Mutating an antibody against a DUF1858 domain-containing protein

Target, whose residues carry no prefix: MKISKDMTIGEVVRNHPECVEVLFNFGLGCVGCPSAQAETIEEACSVHGMDVNELVEALNKEAK

Starting antibody Fv, numbered sequentially along its heavy (H:) and light (L:) chains: VH: QVQLVQSGAEVKKPGASVKVSCKASGYSFTSYQVHWVRQAPGQRLEWMGWISPKYGVTRYSQKFQDRVTITRDTSTTTAYMELSSLRSEDTAVYYCALESMEYFTLALEIWGQGTMVTVSS VL: DIVMTQSPDSLAVSLGERATINCKSSQSLFHSLFEKDALAWYQQKPGQPPNLLIYWASTRFSGVPDRFSGSGSGTDFTLTISSLQAEDVAVYYCHQSLQSPQTFGGGTKVEIK

Predicted complex (target, then binder):
Amino acid sequence: MKISKDMTIGEVVRNHPECVEVLFNFGLGCVGCPSAQAETIEEACSVHGMDVNELVEALNKEAK
Amino acid sequence: QVQLVQSGAEVKKPGASVKVSCKASGYSFTSYQVHWVRQAPGQRLEWMGWISPKYGVTRYSQKFQDRVTITRDTSTTTAYMELSSLRSEDTAVYYCALESMEYFTLALEIWGQGTMVTVSS
Amino acid sequence: DIVMTQSPDSLAVSLGERATINCKSSQSLFHSLFEKDALAWYQQKPGQPPNLLIYWASTRFSGVPDRFSGSGSGTDFTLTISSLQAEDVAVYYCHQSLQSPQTFGGGTKVEIK
């Protein structure tokens, strides 16, 4: 597993740019705001009412 | 050639619901986000929300959160927008529009023809 | 919500002359990931859906004539039609996609003088 729920959105974008599409498809397109990039995947899912397991699974399917 | 064809005009009474369809062809249905935008007569465009056809994830404008439901059927390449508890202020043309997930334009590249919804007693 | 303010509300321009439309956002539209402003321009003719003209503030969409150009950054943006043609009579809208809810300007109606 290359991406865990404890990684920040900013870390995912920097380390796995191929995953940006997944973030956008899950409604995290506001990653353009610096404060949003500081949230962990788990925090972002909690704030937006999303299933963290579903997002992490989708991210890891795309991660290289 | 990418095409969006929407369902026909509707006349509804206050308190009813309307469900507008948006049939997509000429592209991979999961390569785009589908947005819904409405325009009341003589007014600006108003964004309602979107759906990711690939994952089924939706986002709604807070203004419509309690009354709008956006869905899709990947087998028929069709997106739907349902607006409940209609009022006269909901009289508008309702558009579906596509944002590409391949090129990240963050813009609405292709639009359906629009569906007029008239709410009157 | 990001408020989008267009000026003027309407504009009358002679054929072949320059039309200039302004759009101001209530906060910066700069997208830190793509390092560009998340602002688009659309043209809408009566009875038709909008058509995309410009995205990322200054990038012309495929098939859009060269006379359409976008400029500006941050909170202040401009759409310019360098030589107005009869088919350019329409309402023009700016649109921000940086934050949910996405929002549009009030529109600028362009007419032949």

All structures and binding outcomes here are computed predictions, not measurements.

Problem. H:P53 in CDR-H2 has no steady target contact, while L:H31 in CDR-L1 packs on G32. What is the predicted binding consequence of H:P53V/L:H31Q?

Solution. Predicted binding is enhanced, and this variant becomes the parent sequence. L:Q31 hydrogen-bonds to the G29 backbone, L:L33 gains contact with F24, and H:V53 stays clear. Glutamine's flexible amide plausibly suits the exposed backbone of this glycine-rich loop, though either mutation could be responsible.

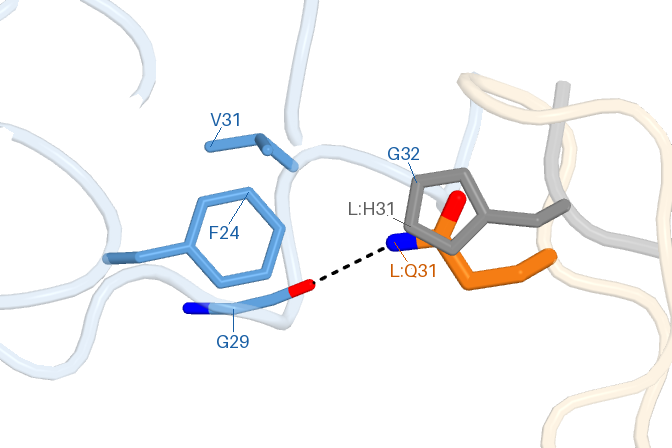
L:H31Q near G29 and G32, with the old side chain gray, the new one orange and target residues blue. Here and below, any dashes link polar atoms that lie close in one sampled model; some don't hold up in repeat predictions, and the text doesn't count them.

Problem. H:S31 in CDR-H1 makes no steady contact, and L:L33 rests on F24. How would modelled affinity compare with the parent's after H:S31D/L:L33P?

Solution. It is far lower, with no reliable binding pose. Proline may both remove hydrophobic contact and distort CDR-L1, though the aspartate could contribute.

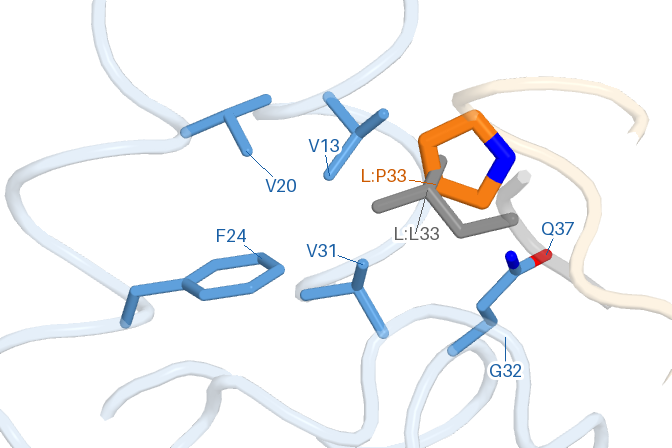
L:L33P near V13, V20 and F24.

Problem. In CDR-H3, H:M101 packs on N25, and H:F104 on V20, E21 and F24. Is predicted binding weaker or stronger with H:M101N/H:F104R?

Solution. Weaker. H:N101 contacts E21 instead, and H:R104 only grazes V20 and E21. H:S52 gains a hydrogen bond to the N25 backbone and L:L33 reaches V13, but these polar replacements probably cover the helix's nonpolar face poorly.

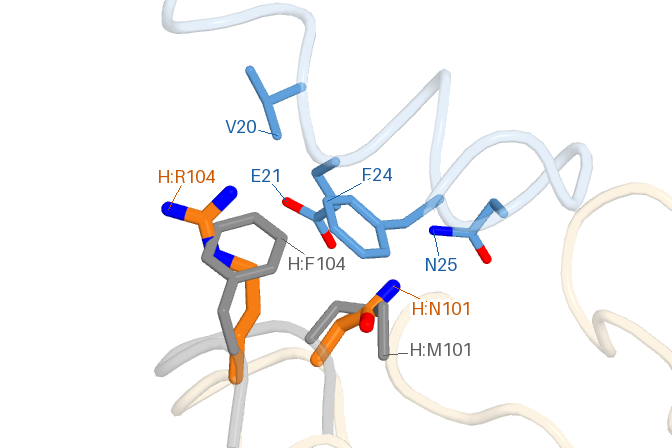
H:M101N/H:F104R beside V20, E21, F24 and N25.

Problem. In CDR-H2, H:W50 lies against N25 and G27, while H:S52 touches and hydrogen-bonds to N25. Does predicted binding survive H:W50Y/H:S52I intact?

Solution. No, it weakens sharply, and the model cannot place the antibody confidently. Isoleucine lacks serine's hydroxyl and may crowd N25, while tyrosine offers less surface than tryptophan.

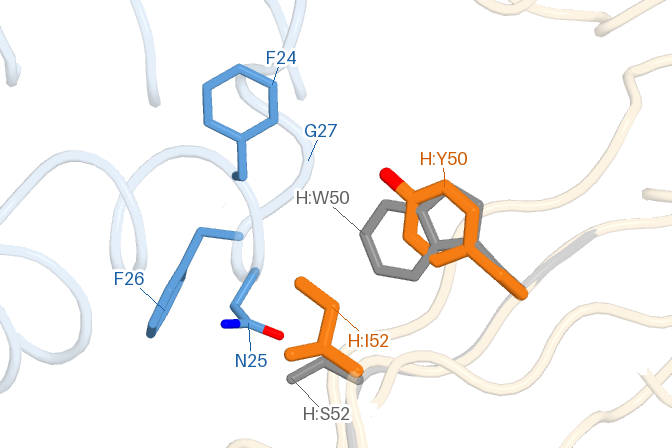
H:W50Y/H:S52I overlaid on the parent's pose, near N25 and G27.

Problem. H:Y55 in CDR-H2 contacts N25, F26 and A58, and H:L106 in CDR-H3 contacts F24. Is H:Y55N/H:L106F expected to bind tighter, looser or the same?

Solution. Much looser in the model, with no dependable pose. Asparagine probably cannot replace a ring spanning two helices, and phenylalanine may be too bulky beside F24.

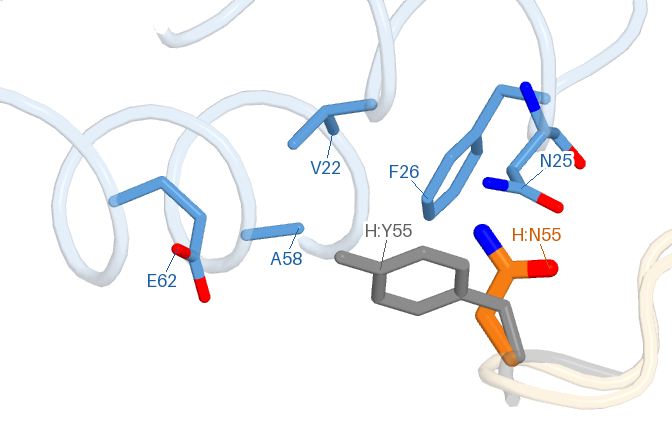
H:Y55N overlaid on the parent's pose, near N25, F26 and A58.

Problem. H:Y55 packs on N25, F26 and A58, while nearby H:R59 touches G27 and hydrogen-bonds to its backbone. Summarise the predicted effect of H:Y55K/H:R59G.

Solution. Predicted binding is greatly reduced, and no convincing complex emerges. Lysine lacks tyrosine's flat packing surface and glycine lacks arginine's reach, so both contacts are probably compromised.

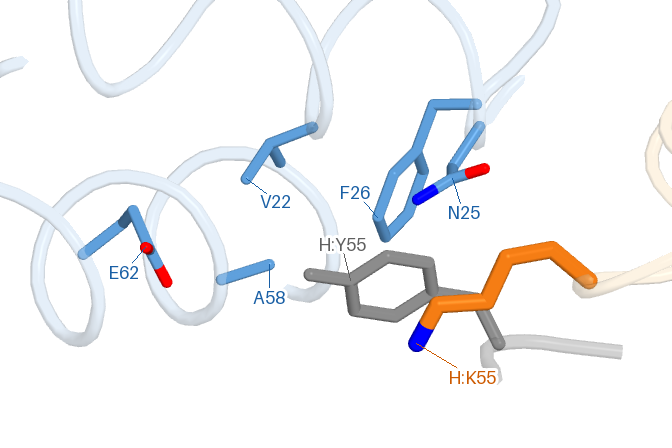
H:Y55K near N25, F26, A58 and E62.

Problem. H:R59 bonds to the G27 backbone, and L:S32 in CDR-L1 touches G32 and bonds to its backbone. Imagine the parent with H:R59G/L:S32R. How does computed affinity compare?

Solution. It is lower. H:G59 loses contact, and L:R32 packs on G32 and P34 without the hydrogen bond. The lost bonds may explain the decline. Since H:R59G permits a pose here, H:Y55K probably contributed to the previous, larger loss.

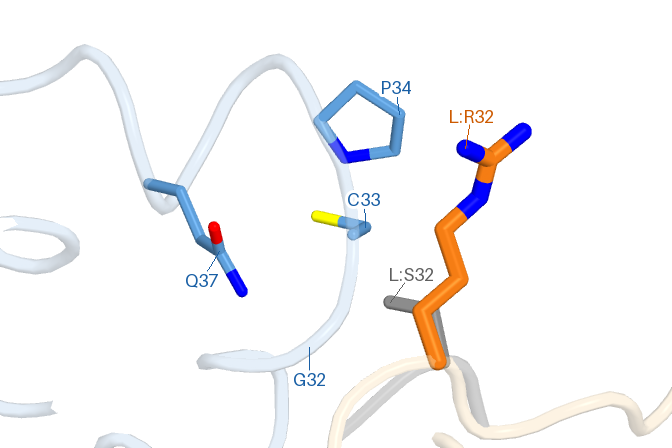
L:S32R beside G32, C33 and P34.

Problem. L:S32 hydrogen-bonds to the G32 backbone, and L:L33 packs on F24. Weaker or stronger in the model: L:S32K/L:L33M?

Solution. Weaker. L:M33 spreads across V13, V20, F24 and V31, but L:K32 leaves G32 and only brushes P34. Wider hydrophobic contact apparently fails to offset a poorer hold on the loop.

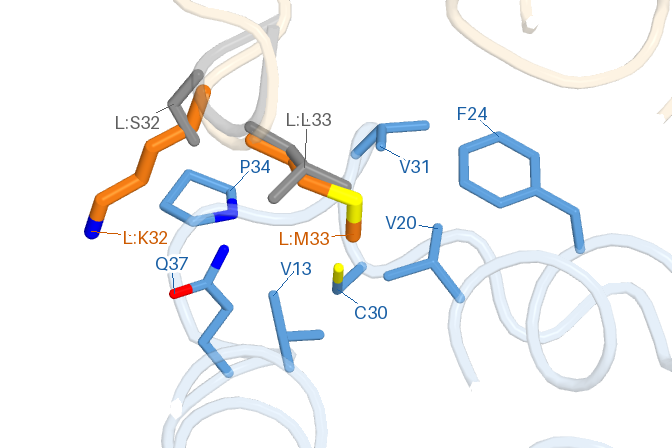
L:S32K/L:L33M among V13, V20, F24, V31 and P34.

Problem. H:F104 covers V20, E21 and F24, while L:S32 bonds to the G32 backbone. Does modelled binding stay intact with H:F104L/L:S32H?

Solution. Yes, and it improves, making this the parent sequence. H:L104 keeps only F24, which H:M101 now also contacts, while H:W50 loses N25. L:H32 packs on G32 and P34 without the hydrogen bond. Its compact ring may fit better than arginine or lysine, while leucine preserves nonpolar character, but neither mutation is tested alone.

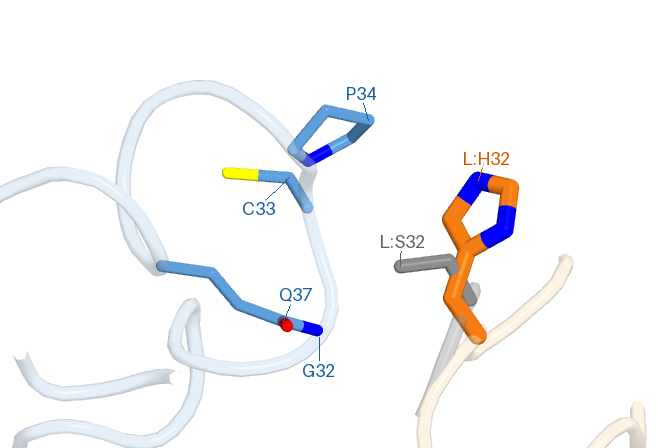
L:S32H beside G32, C33 and P34.

Problem. H:Y55 rests on N25, F26 and A58, and L:Q31 bonds to the G29 backbone. Give a predicted verdict on H:Y55S/L:Q31A: tighter, looser or the same?

Solution. Far looser, with the predicted pose uncertain. Alanine cannot make glutamine's side-chain hydrogen bonds, and serine offers little packing. Three different replacements of H:Y55 accompany large losses, suggesting that its ring matters, although each has a partner mutation.

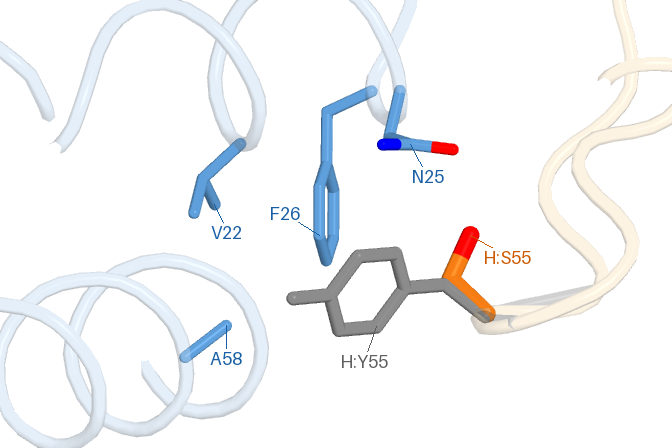
H:Y55S overlaid on the parent's pose, near N25, F26 and A58.

Problem. In CDR-H1, H:Q33 hydrogen-bonds to the F24 backbone, and H:V34 has no steady contact. What does H:Q33R/H:V34A do to predicted binding?

Solution. It enhances predicted binding, and the variant becomes the parent sequence. H:R33 bonds to the same backbone and H:A34 stays off the target, so the contacts do not explain the gain. Arginine may be a better donor there, or alanine may reposition the loop.

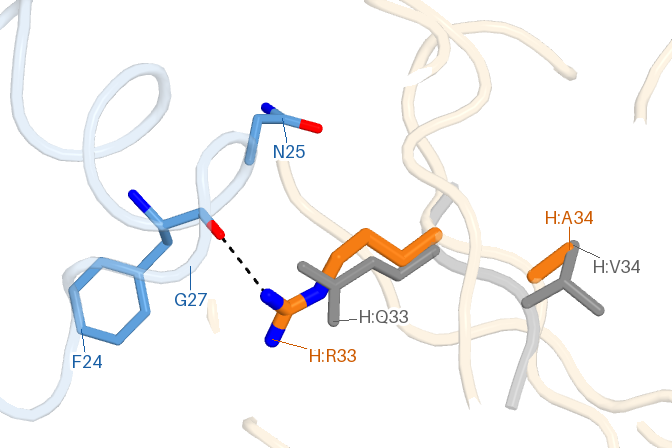
H:Q33R/H:V34A near F24, N25 and G27.

Problem. Neither H:S100 nor H:E102 in CDR-H3 steadily touches the target. How would expected affinity compare with the parent's after H:S100N/H:E102K?

Solution. It is roughly unchanged, so the parent stays. Neither new residue engages the target, although H:L104 picks up E21. These positions probably contribute little directly.

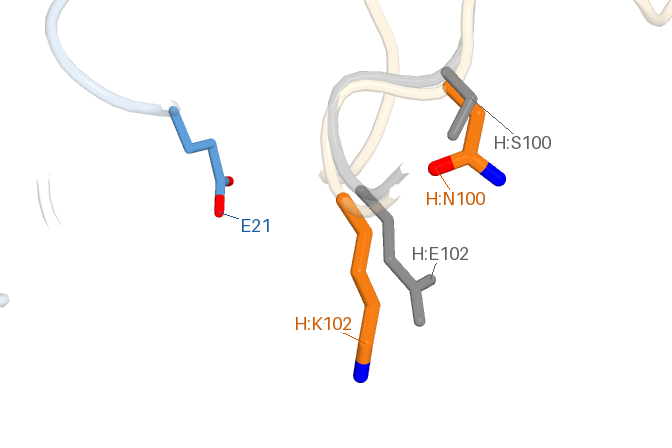
H:S100N/H:E102K with the target's E21.

Problem. H:Y103, like its neighbour H:E102, lacks steady target contact. Is H:E102K/H:Y103E predicted to bind more weakly or more strongly?

Solution. Neither, and the parent is kept. H:K102 just skims E21, and H:E103 makes no lasting contact. Opposite charges probably gain little without a settled salt bridge.

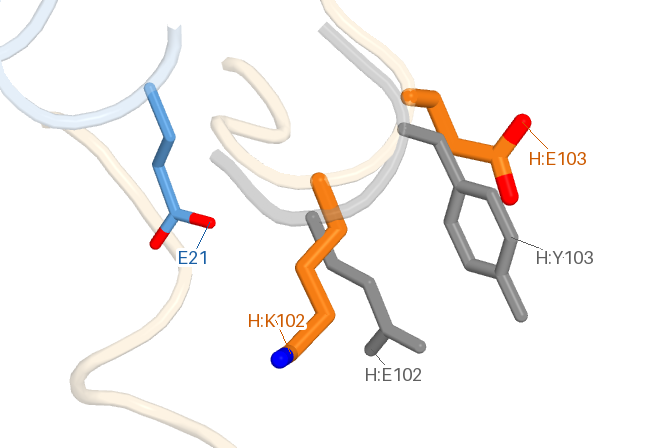
H:E102K/H:Y103E with the target's E21.

Problem. H:R33 bonds to the F24 backbone, while L:S100 in CDR-L3 makes no steady contact. Does computed binding survive H:R33A/L:S100T intact?

Solution. No, it weakens greatly. Neither new residue holds the target, and L:H32 loses C33, although H:W50 regains N25. The missing backbone bond is the likelier cause, since the other mutation is conservative and makes no contact.

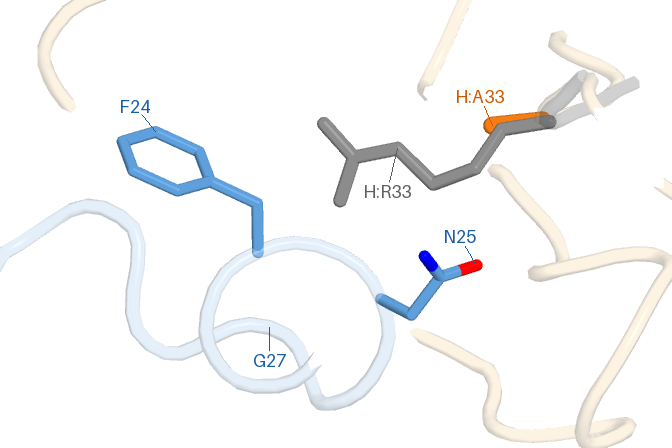
H:R33A near F24, N25 and G27.

Problem. H:M101 packs on E21, F24 and N25, and L:Q31 bonds to the G29 backbone. Tighter, looser or the same in the model: H:M101Q/L:Q31S?

Solution. Much looser, with no trustworthy pose. Serine may be too short to reach G29, and glutamine, like asparagine earlier, may be too polar to replace methionine.

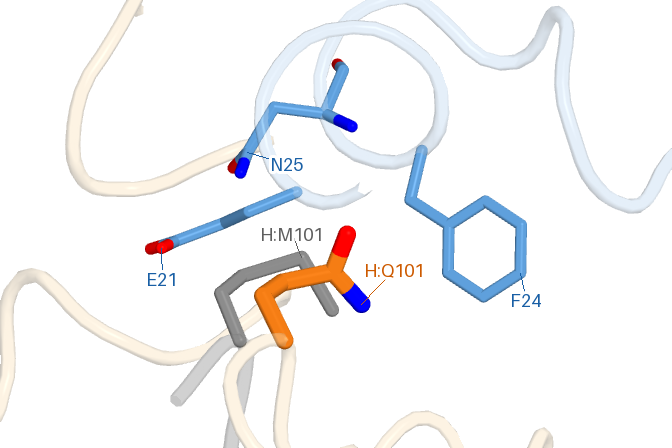
H:M101Q beside E21, F24 and N25.

The best design carries H:Q33R/H:V34A/H:P53V/H:F104L/L:H31Q/L:S32H. It has a confidently modelled interface and is predicted to bind far better than the starting antibody.

Final sequence: VH: QVQLVQSGAEVKKPGASVKVSCKASGYSFTSYRAHWVRQAPGQRLEWMGWISVKYGVTRYSQKFQDRVTITRDTSTTTAYMELSSLRSEDTAVYYCALESMEYLTLALEIWGQGTMVTVSS VL: DIVMTQSPDSLAVSLGERATINCKSSQSLFQHLFEKDALAWYQQKPGQPPNLLIYWASTRFSGVPDRFSGSGSGTDFTLTISSLQAEDVAVYYCHQSLQSPQTFGGGTKVEIK

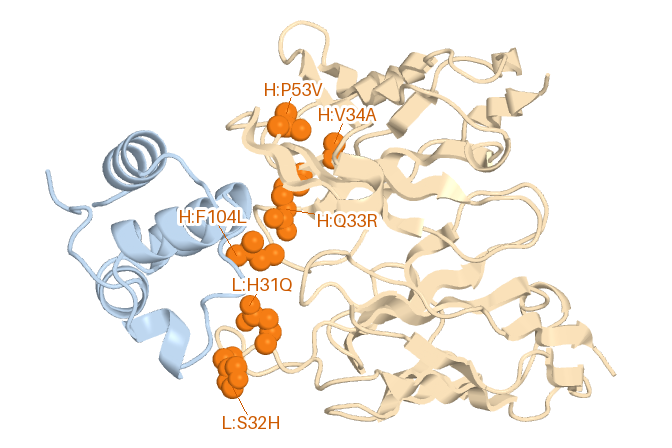
The final complex, with the target pale blue, the antibody pale orange and mutated side chains as orange spheres.

Against this target, the predictions favor surrounding F24 with hydrophobic side chains at H:101, H:104, H:106, L:33 and L:34. They favor aromatic H:Y55 across V22, N25, F26 and A58, supported by H:V57 on F26 and H:W50 on G27. Small, polar H:S52 bonds to N25, and H:K54 forms a salt bridge with E62.

They also favor long hydrogen-bond donors reaching the target's backbone, H:R33 to F24, H:R59 to F26 and L:Q31 to G29, with L:H32 lying against G32, C33 and P34.

With the caveat that every mutation comes paired, the predictions argue against shortening those donors, removing the H:Y55 ring, crowding H:52, making H:101 or H:104 polar, placing proline at L:33, or putting arginine or lysine at L:32. The changes tried at H:100, H:102 and H:103 make little predicted difference.